Notebook: a nanobody against holo-[acyl-carrier-protein] synthase from Ramlibacter

The binder covers a patch of the target made mostly of helices, edged by one loop. Basic residues line much of it: R33, R40, R44 and R48. Between them lie greasy side chains, F45, M49, F73 and W92, while D27 and E77 supply negative charge. The loop from S86 to D91 closes one side. The target is holo-[acyl-carrier-protein] synthase, the enzyme that loads acyl carrier protein with its phosphopantetheine arm.

The binder is a nanobody, numbered sequentially along the chain shown. It reaches the patch mainly through its third loop, CDR3, with help from CDR1. All structures and all effects on binding given here are computed by a prediction model; none is measured in a laboratory.

Target sequence: MHSENLINALSNGLALAGAKVVGLGIDIVHIPRIEESIRRVGVRFEQRMFTPAEAAYARGVPGQQAERLAARFAAKEAAIKALSLSEVGVDWRDIEVVRHDDGACSLALHGKALEAARARGVARALVCLSHDGDYAAAVVAVVSDTAEQEGS

Starting binder, the first parent sequence: EVQLQASGGGFVQPGGSLRLSCAASGYTYDIKAMGWFRQAPGKEREFVSAINIRGGGSTYYADSVKGRFTISRDNSKNTVYLQMNSLRAEDTATYYCAPSLSQDGRIDIDLVEYWGQGTQVTVSS

Predicted structure:
Amino acid sequence: MHSENLINALSNGLALAGAKVVGLGIDIVHIPRIEESIRRVGVRFEQRMFTPAEAAYARGVPGQQAERLAARFAAKEAAIKALSLSEVGVDWRDIEVVRHDDGACSLALHGKALEAARARGVARALVCLSHDGDYAAAVVAVVSDTAEQEGS
Amino acid sequence: EVQLQASGGGFVQPGGSLRLSCAASGYTYDIKAMGWFRQAPGKEREFVSAINIRGGGSTYYADSVKGRFTISRDNSKNTVYLQMNSLRAEDTATYYCAPSLSQDGRIDIDLVEYWGQGTQVTVSS
Repeated sequence: MHSENLINALSNGLALAGAKVVGLGIDIVHIPRIEESIRRVGVRFEQRMFTPAEAAYARGVPGQQAERLAARFAAKEAAIKALSLSEVGVDWRDIEVVRHDDGACSLALHGKALEAARARGVARALVCLSHDGDYAAAVVAVVSDTAEQEGS
Repeated sequence: EVQLQASGGGFVQPGGSLRLSCAASGYTYDIKAMGWFRQAPGKEREFVSAINIRGGGSTYYADSVKGRFTISRDNSKNTVYLQMNSLRAEDTATYYCAPSLSQDGRIDIDLVEYWGQGTQVTVSS
């Protein structure tokens, strides 16, 4: 069931004419682990890991903060894998999940994450979030233009 | 909950070697990486090394230890090791291990949820 949902989400993002997938990442997060981080680290956890907009969304429904933060954390981890950012030293908040009015999510890159994406020829980053039970998951695909990076 | 036990410290002369162990127990399934930190008396705790324990085993090192220290893992024992070679007086510290939510060695010291007991390493000239 999860793989079919992820395939559908990727298909919607990859239906773009002229796009080539150049990176893909997945991450799965145990929501109770995020609850523990919130409890033990306190407000610093939110401030160091999430943008003000991400934190505000997570607090928007009582009792759902941990699952919403877990999904955003999974998206950041998935993006790090998709863009090969582990040694670049990016700020967690340079990878931002943006939720739109229709409930769809997109991924905004800033700072060093954006610079690294541009260096790889990435035109956009696509994200799909889900949760079930005690786990949240995210898939990130990064795409370039189909103009093959041959002699540019 | 998870518990981390660091061991293997001791007294050694400059240029010598030690091997530290960090054994994890309890609910270890959601630990994605483990790292080593150290703290000399009167100084702030600082990052030393980390290893991804749920993926391909990517390793990370502070610049001050690159080429001298090697981190490794034995997932069947829920244990990571730090092989410390070419030890110097400035490596003298209590060494702690800590878990991480991140697979990529991004262990922010201010975000560590659990600290194990430390193990003392003393390098005397």

Each step edits the parent sequence, which changes only when a variant is predicted to bind better.

1. The edit is Q103→I, in CDR3. In the parent sequence, Q103 makes a backbone H-bond to target E77 and an H-bond to target K81. Predicted binding strength for the Q103→I variant seems lower than for the parent sequence, which stays in place. The model gives no reliable placement for I103. A likely reason is that isoleucine has no polar group to offer K81.

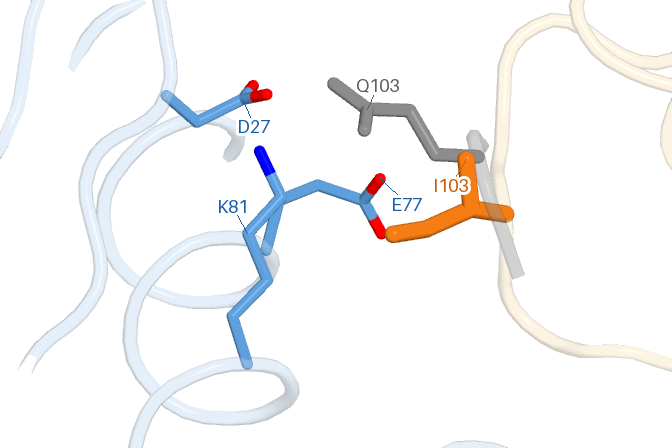
Close-up of Q103→I with target residues D27, E77 and K81; the old side chain is gray, the new one orange and the target blue. In every panel, a dashed line is a polar contact in that particular model; a bond that most other predictions lack is treated as absent in the text.

2. Three edits come together: I31→N in CDR1, and L101→Y and E113→S in CDR3. I31 has no steady contact with the target. L101 lies against target R33 and F73. E113 forms a salt bridge with R33, an H-bond to S37, and contacts with S37 and R40. The trio, applied to this binder, is predicted to yield a looser binder of the target, so the parent sequence holds. None of the new side chains is placed with confidence. Serine cannot replace glutamate's charge beside R33, which may contribute, but the three edits are not separated.

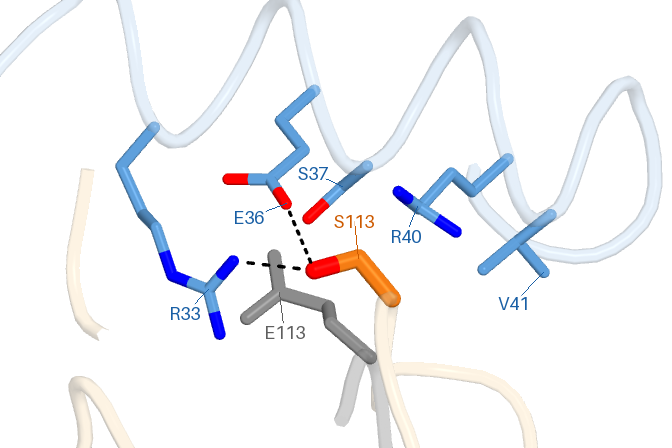
Close-up of E113→S with target residues R33, E36, S37, R40 and V41.

3. The edits are D30→Q in CDR1, with S102→G and D104→N in CDR3. D30 H-bonds to target H30 and touches R33. S102 H-bonds to E77 and lies against W92. D104 sits near E77, which carries the same negative charge, and also meets I80 and S86. The predicted outcome of the three edits is a large gain in binding to the target, and all three enter the parent sequence. Q30 now rests on R33, and G102 makes only light contact with F73, E77 and W92. N104 H-bonds to the backbone of V90 and touches I80, G89 and W92. Elsewhere, binder E1 gains a salt bridge with R40, while R106 loses its H-bond to the backbone of V90. Removing a negative charge from beside E77 probably helps, though the edits share the credit.

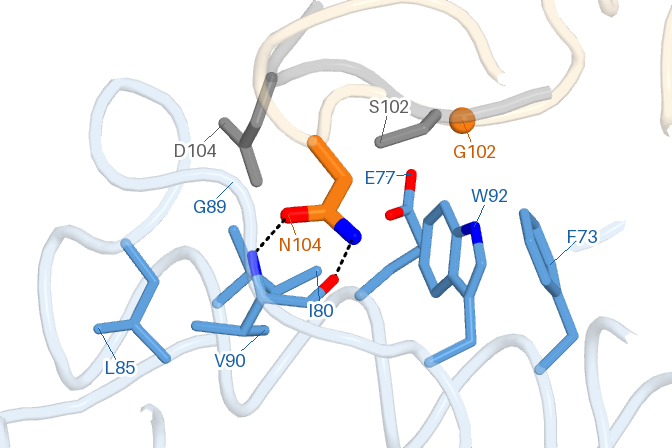
Close-up of D104→N and S102→G, the old binder laid onto the new pose, with target residues F73, E77, I80, L85, G89, V90 and W92.

4. Two CDR3 leucines are edited: L101→M and L111→E. L101 touches target R33, F45 and F73; L111 touches F45, R48 and M49. Predicted binding strength for the double variant seems far lower than for the parent sequence, which is kept. Neither new side chain has a trustworthy position. A charged glutamate is likely a poor match for the greasy surface of F45 and M49, but the share due to L101→M is unknown.

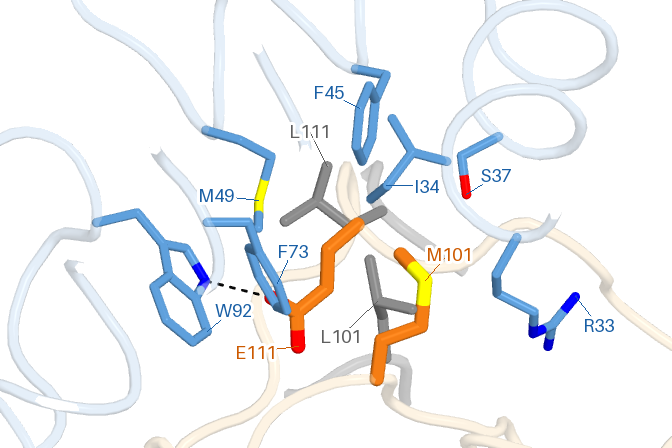
Close-up of L101→M and L111→E with target residues R33, I34, S37, F45, M49, F73 and W92.

5. The edit is Q103→S, the same CDR3 position as in step 1. Q103 now holds only its backbone H-bond to target E77. Q103→S, applied to this binder, is predicted to yield a tighter binder of the target, and S103 joins the parent sequence. S103 keeps the backbone H-bond and adds a side-chain H-bond to E77. Nearby, N104 gains a backbone H-bond with G89 but loses its contacts with I80 and V90. The likely benefit is a small polar side chain that can pair with E77.

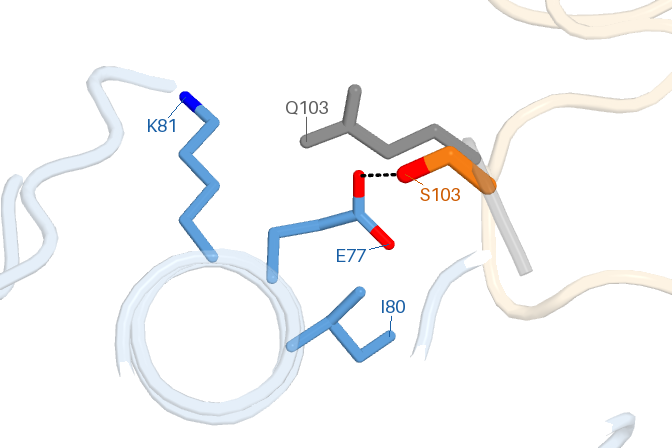
Close-up of Q103→S with target residues E77, I80 and K81.

6. Three CDR3 edits are made: S103→G, D110→Q and E113→N. S103 H-bonds to target E77 through both backbone and side chain. D110 forms a salt bridge with R48 and touches R44. E113 forms a salt bridge with R33, H-bonds to S37 and lies on R40. The predicted outcome of this trio is a large loss of binding to the target, and the parent sequence is unchanged. The model does not settle on positions for the new residues. Two negative charges facing basic residues are gone, which probably matters, although the edits cannot be told apart.

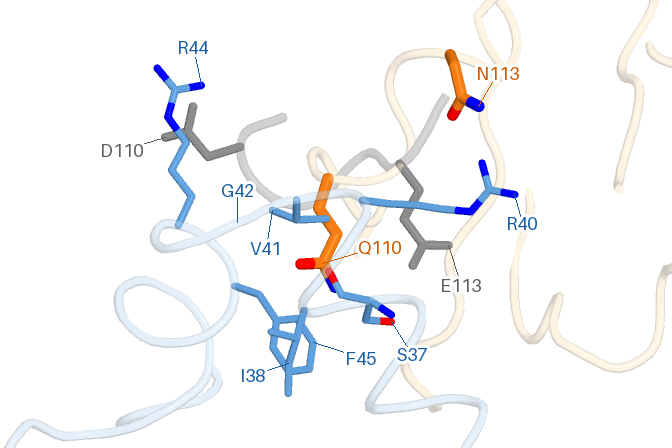
Close-up of D110→Q and E113→N, the variant laid onto the earlier design's pose, with target residues S37, I38, R40, V41, G42, R44 and F45.

7. The edit is E113→D, alone. E113 pairs with target R33, H-bonds to S37 and rests on R40. Predicted binding strength for the E113→D variant seems lower than for the parent sequence, so glutamate remains. Yet D113 keeps all of those contacts and adds a backbone H-bond to R40. The losses lie elsewhere: Q30's backbone H-bond to R33 and S58's contacts with S86. The contacts at position 113 do not explain the result; aspartate's shorter side chain may simply fit less well.

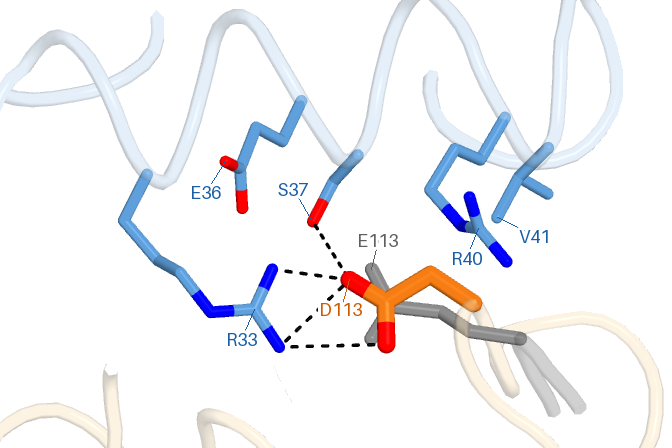
Close-up of E113→D with target residues R33, E36, S37, R40 and V41.

8. The edit is K32→V, in CDR1. K32 forms salt bridges with target D27 and E77. K32→V, applied to this binder, is predicted to yield a much looser binder of the target, and the parent sequence keeps its lysine. V32 has no steady contact with the target. The likely reason is plain: valine carries no charge to answer two acidic residues.

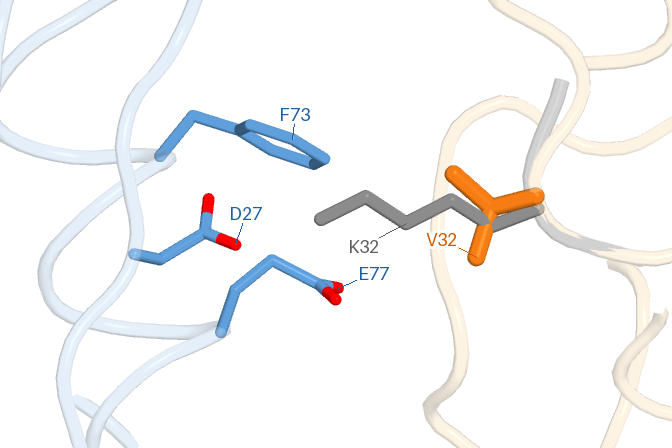
Close-up of K32→V with target residues D27, F73 and E77.

9. Two CDR3 edits are paired: L101→W and S103→L. L101 touches target R33, F45 and F73, while S103 H-bonds to E77 through backbone and side chain. The predicted outcome of the pair is a large loss of binding to the target; neither edit is kept. W101 still meets R33 and F73, and adds I34, but no longer reaches F45. L103 keeps the backbone H-bond to E77 but has no polar side chain to make the second. That loss may contribute, as may the bulkier tryptophan.

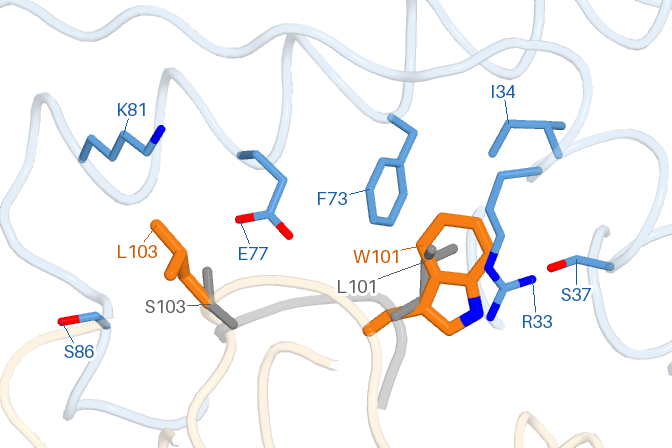
Close-up of L101→W and S103→L with target residues R33, I34, S37, F73, E77, K81 and S86.

10. The edits are S58→T in CDR2, with G105→Q and L111→N in CDR3. S58 H-bonds to target S86 and touches E87. G105 shares a backbone H-bond with S86. L111 rests on F45 and R48. Predicted binding strength for the triple variant seems far lower than for the parent sequence, which carries on as before. No new residue is confidently placed. Polar asparagine is probably a poor partner for F45, but the blame cannot be divided.

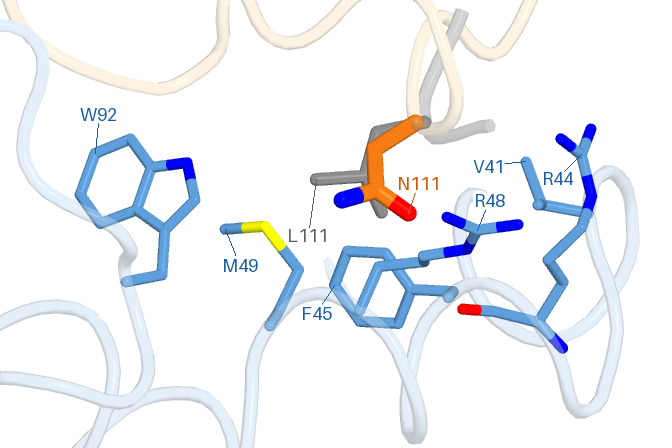
Close-up of L111→N with target residues V41, R44, F45, R48, M49 and W92.

11. The edit is R106→K, in CDR3. R106 lies against target G89. R106→K, applied to this binder, is predicted to yield a binder of the target about equivalent to the parent sequence, which is retained. K106 only grazes G89. Both side chains are long and positively charged, which may be why the swap changes little.

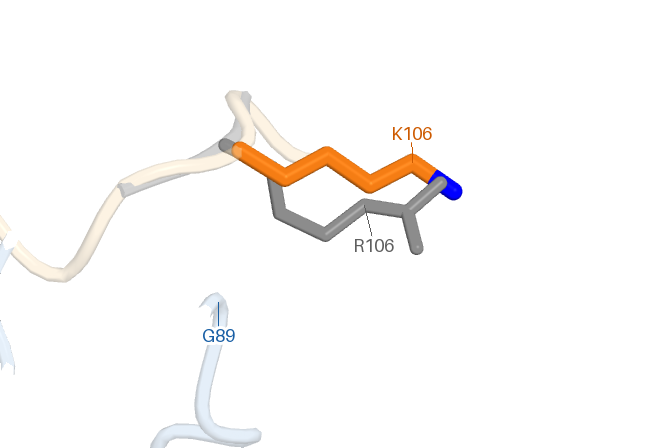
Close-up of R106→K with target residue G89.

12. Two CDR3 edits are made: G105→L and D110→E. G105 shares a backbone H-bond with target S86. D110 forms a salt bridge with R48 and touches R44. The predicted outcome of the pair is a gain in binding to the target, and both edits enter the parent sequence. L105 keeps the backbone H-bond and adds side-chain contact with S86. E110 now pairs with R44, by salt bridge and backbone H-bond, and still touches R48. R106 regains an H-bond to the backbone of V90. Added nonpolar contact and a retained negative charge are plausible causes, not separable here.

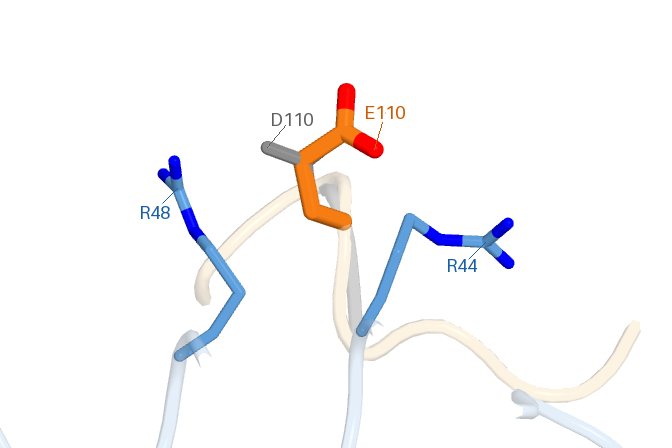
Close-up of D110→E with target residues R44 and R48.

13. The edit is Y29→F, in CDR1. Y29 has no steady contact with the target. Predicted binding strength for the Y29→F variant seems about level with the parent sequence, which stays. F29 comes no closer than a light touch on R33. The edit removes a hydroxyl that the target was not using, so little change is unsurprising.

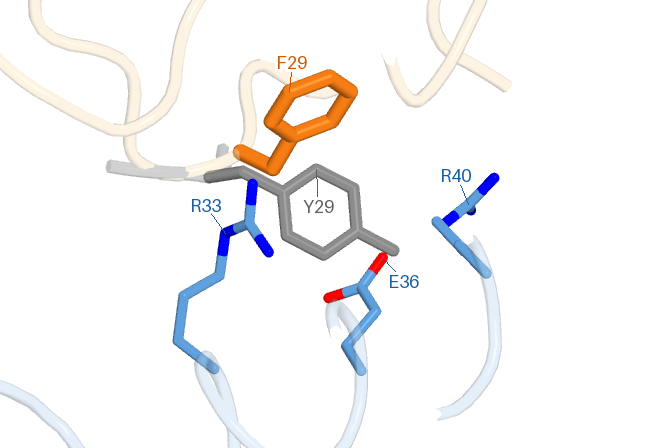
Close-up of Y29→F with target residues R33, E36 and R40.

14. Two CDR3 edits introduce arginine: S103→R and E113→R. S103 makes backbone H-bonds to target E77 and S86, and a side-chain H-bond to E77. E113 pairs with R33, H-bonds to S37 and touches R40. S103→R with E113→R, applied to this binder, is predicted to yield a much looser binder of the target, and both are dropped. R103 gains a salt bridge with D27 but sits near the like charge of K81. R113 pairs with E36 but faces R33, also positive. Such repulsion likely outweighs the new pairings.

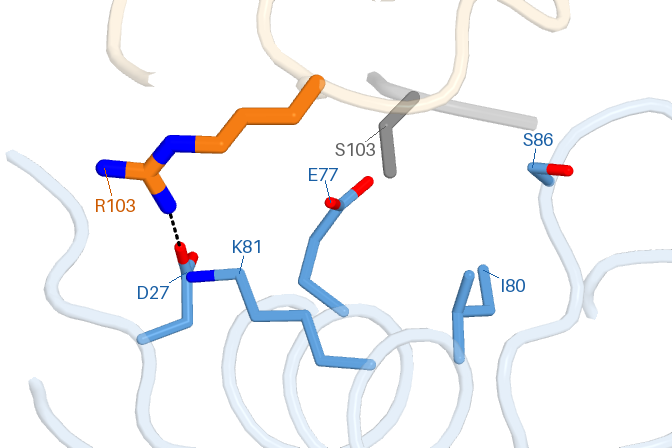
Close-up of S103→R with target residues D27, E77, I80, K81 and S86.

15. Three CDR3 edits are made: G102→L, S103→H and E110→Q. G102 lightly touches target F73, E77 and W92. S103 H-bonds to E77 and S86. E110 pairs with R44 and rests on R48. The predicted outcome of the trio is a large loss of binding to the target, and the parent sequence stands. L102 lies against F73 and W92, H103 still H-bonds to E77, and Q110 still H-bonds to R44, but without a salt bridge. K32 also loses its salt bridges with D27 and E77. Fewer charge pairs may explain the drop, though no single edit can be blamed.

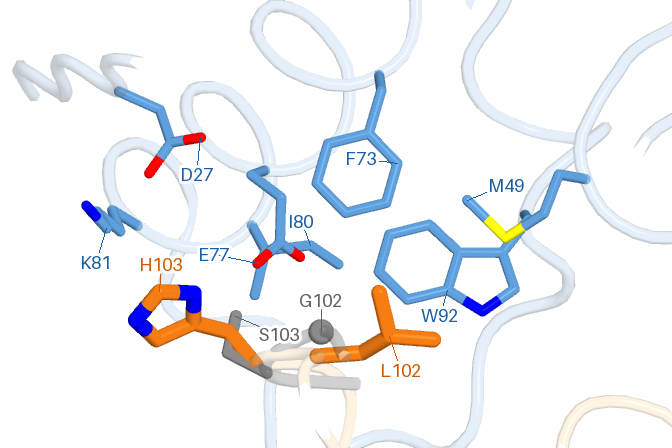
Close-up of S103→H and G102→L with target residues D27, M49, F73, E77, I80, K81 and W92.

The best design overall is therefore the parent sequence from step 12. It carries D30→Q, S102→G, Q103→S, D104→N, G105→L and D110→E, and is predicted to bind far better than the starting binder.

Final binder: EVQLQASGGGFVQPGGSLRLSCAASGYTYQIKAMGWFRQAPGKEREFVSAINIRGGGSTYYADSVKGRFTISRDNSKNTVYLQMNSLRAEDTATYYCAPSLGSNLRIDIELVEYWGQGTQVTVSS

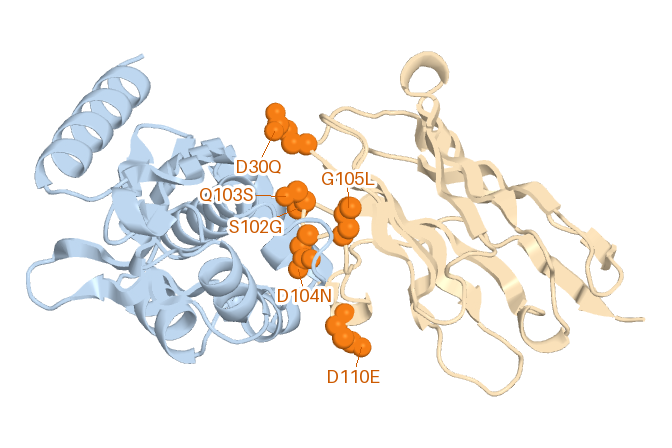
The whole final complex, target pale blue and binder pale orange, with the side chains that differ from the start as orange spheres.

What this target wants from a binder, as far as the predictions go, is charge set against charge, with a few greasy contacts between. The clearest single-edit evidence favors lysine at 32, facing D27 and E77, and glutamate at 113, facing R33, where even aspartate is predicted to be weaker. At 103 the predictions favor serine, small and polar, beside E77; isoleucine scores poorly alone, and glycine, leucine, arginine and histidine fail only in company with other edits.

At 110 an acidic residue facing R44 and R48 looks best. Glutamine appears in two losing combinations, and glutamate's advantage over aspartate is not isolated. Leucine at 101 and 111 suits the greasy ground around F45 and F73; every replacement tried there loses, but always alongside another edit. Asparagine at 104 and leucine at 105 arrive in winning combinations, so their own shares are unknown. Position 106 accepts arginine or lysine, and 29 accepts tyrosine or phenylalanine, with little predicted change.

The predictions advise against positive charge near R33 and K81, negative charge near E77, and the loss of acidic side chains facing the basic helices. Polar or charged residues at 111 also look unwise, though that case rests on combined edits.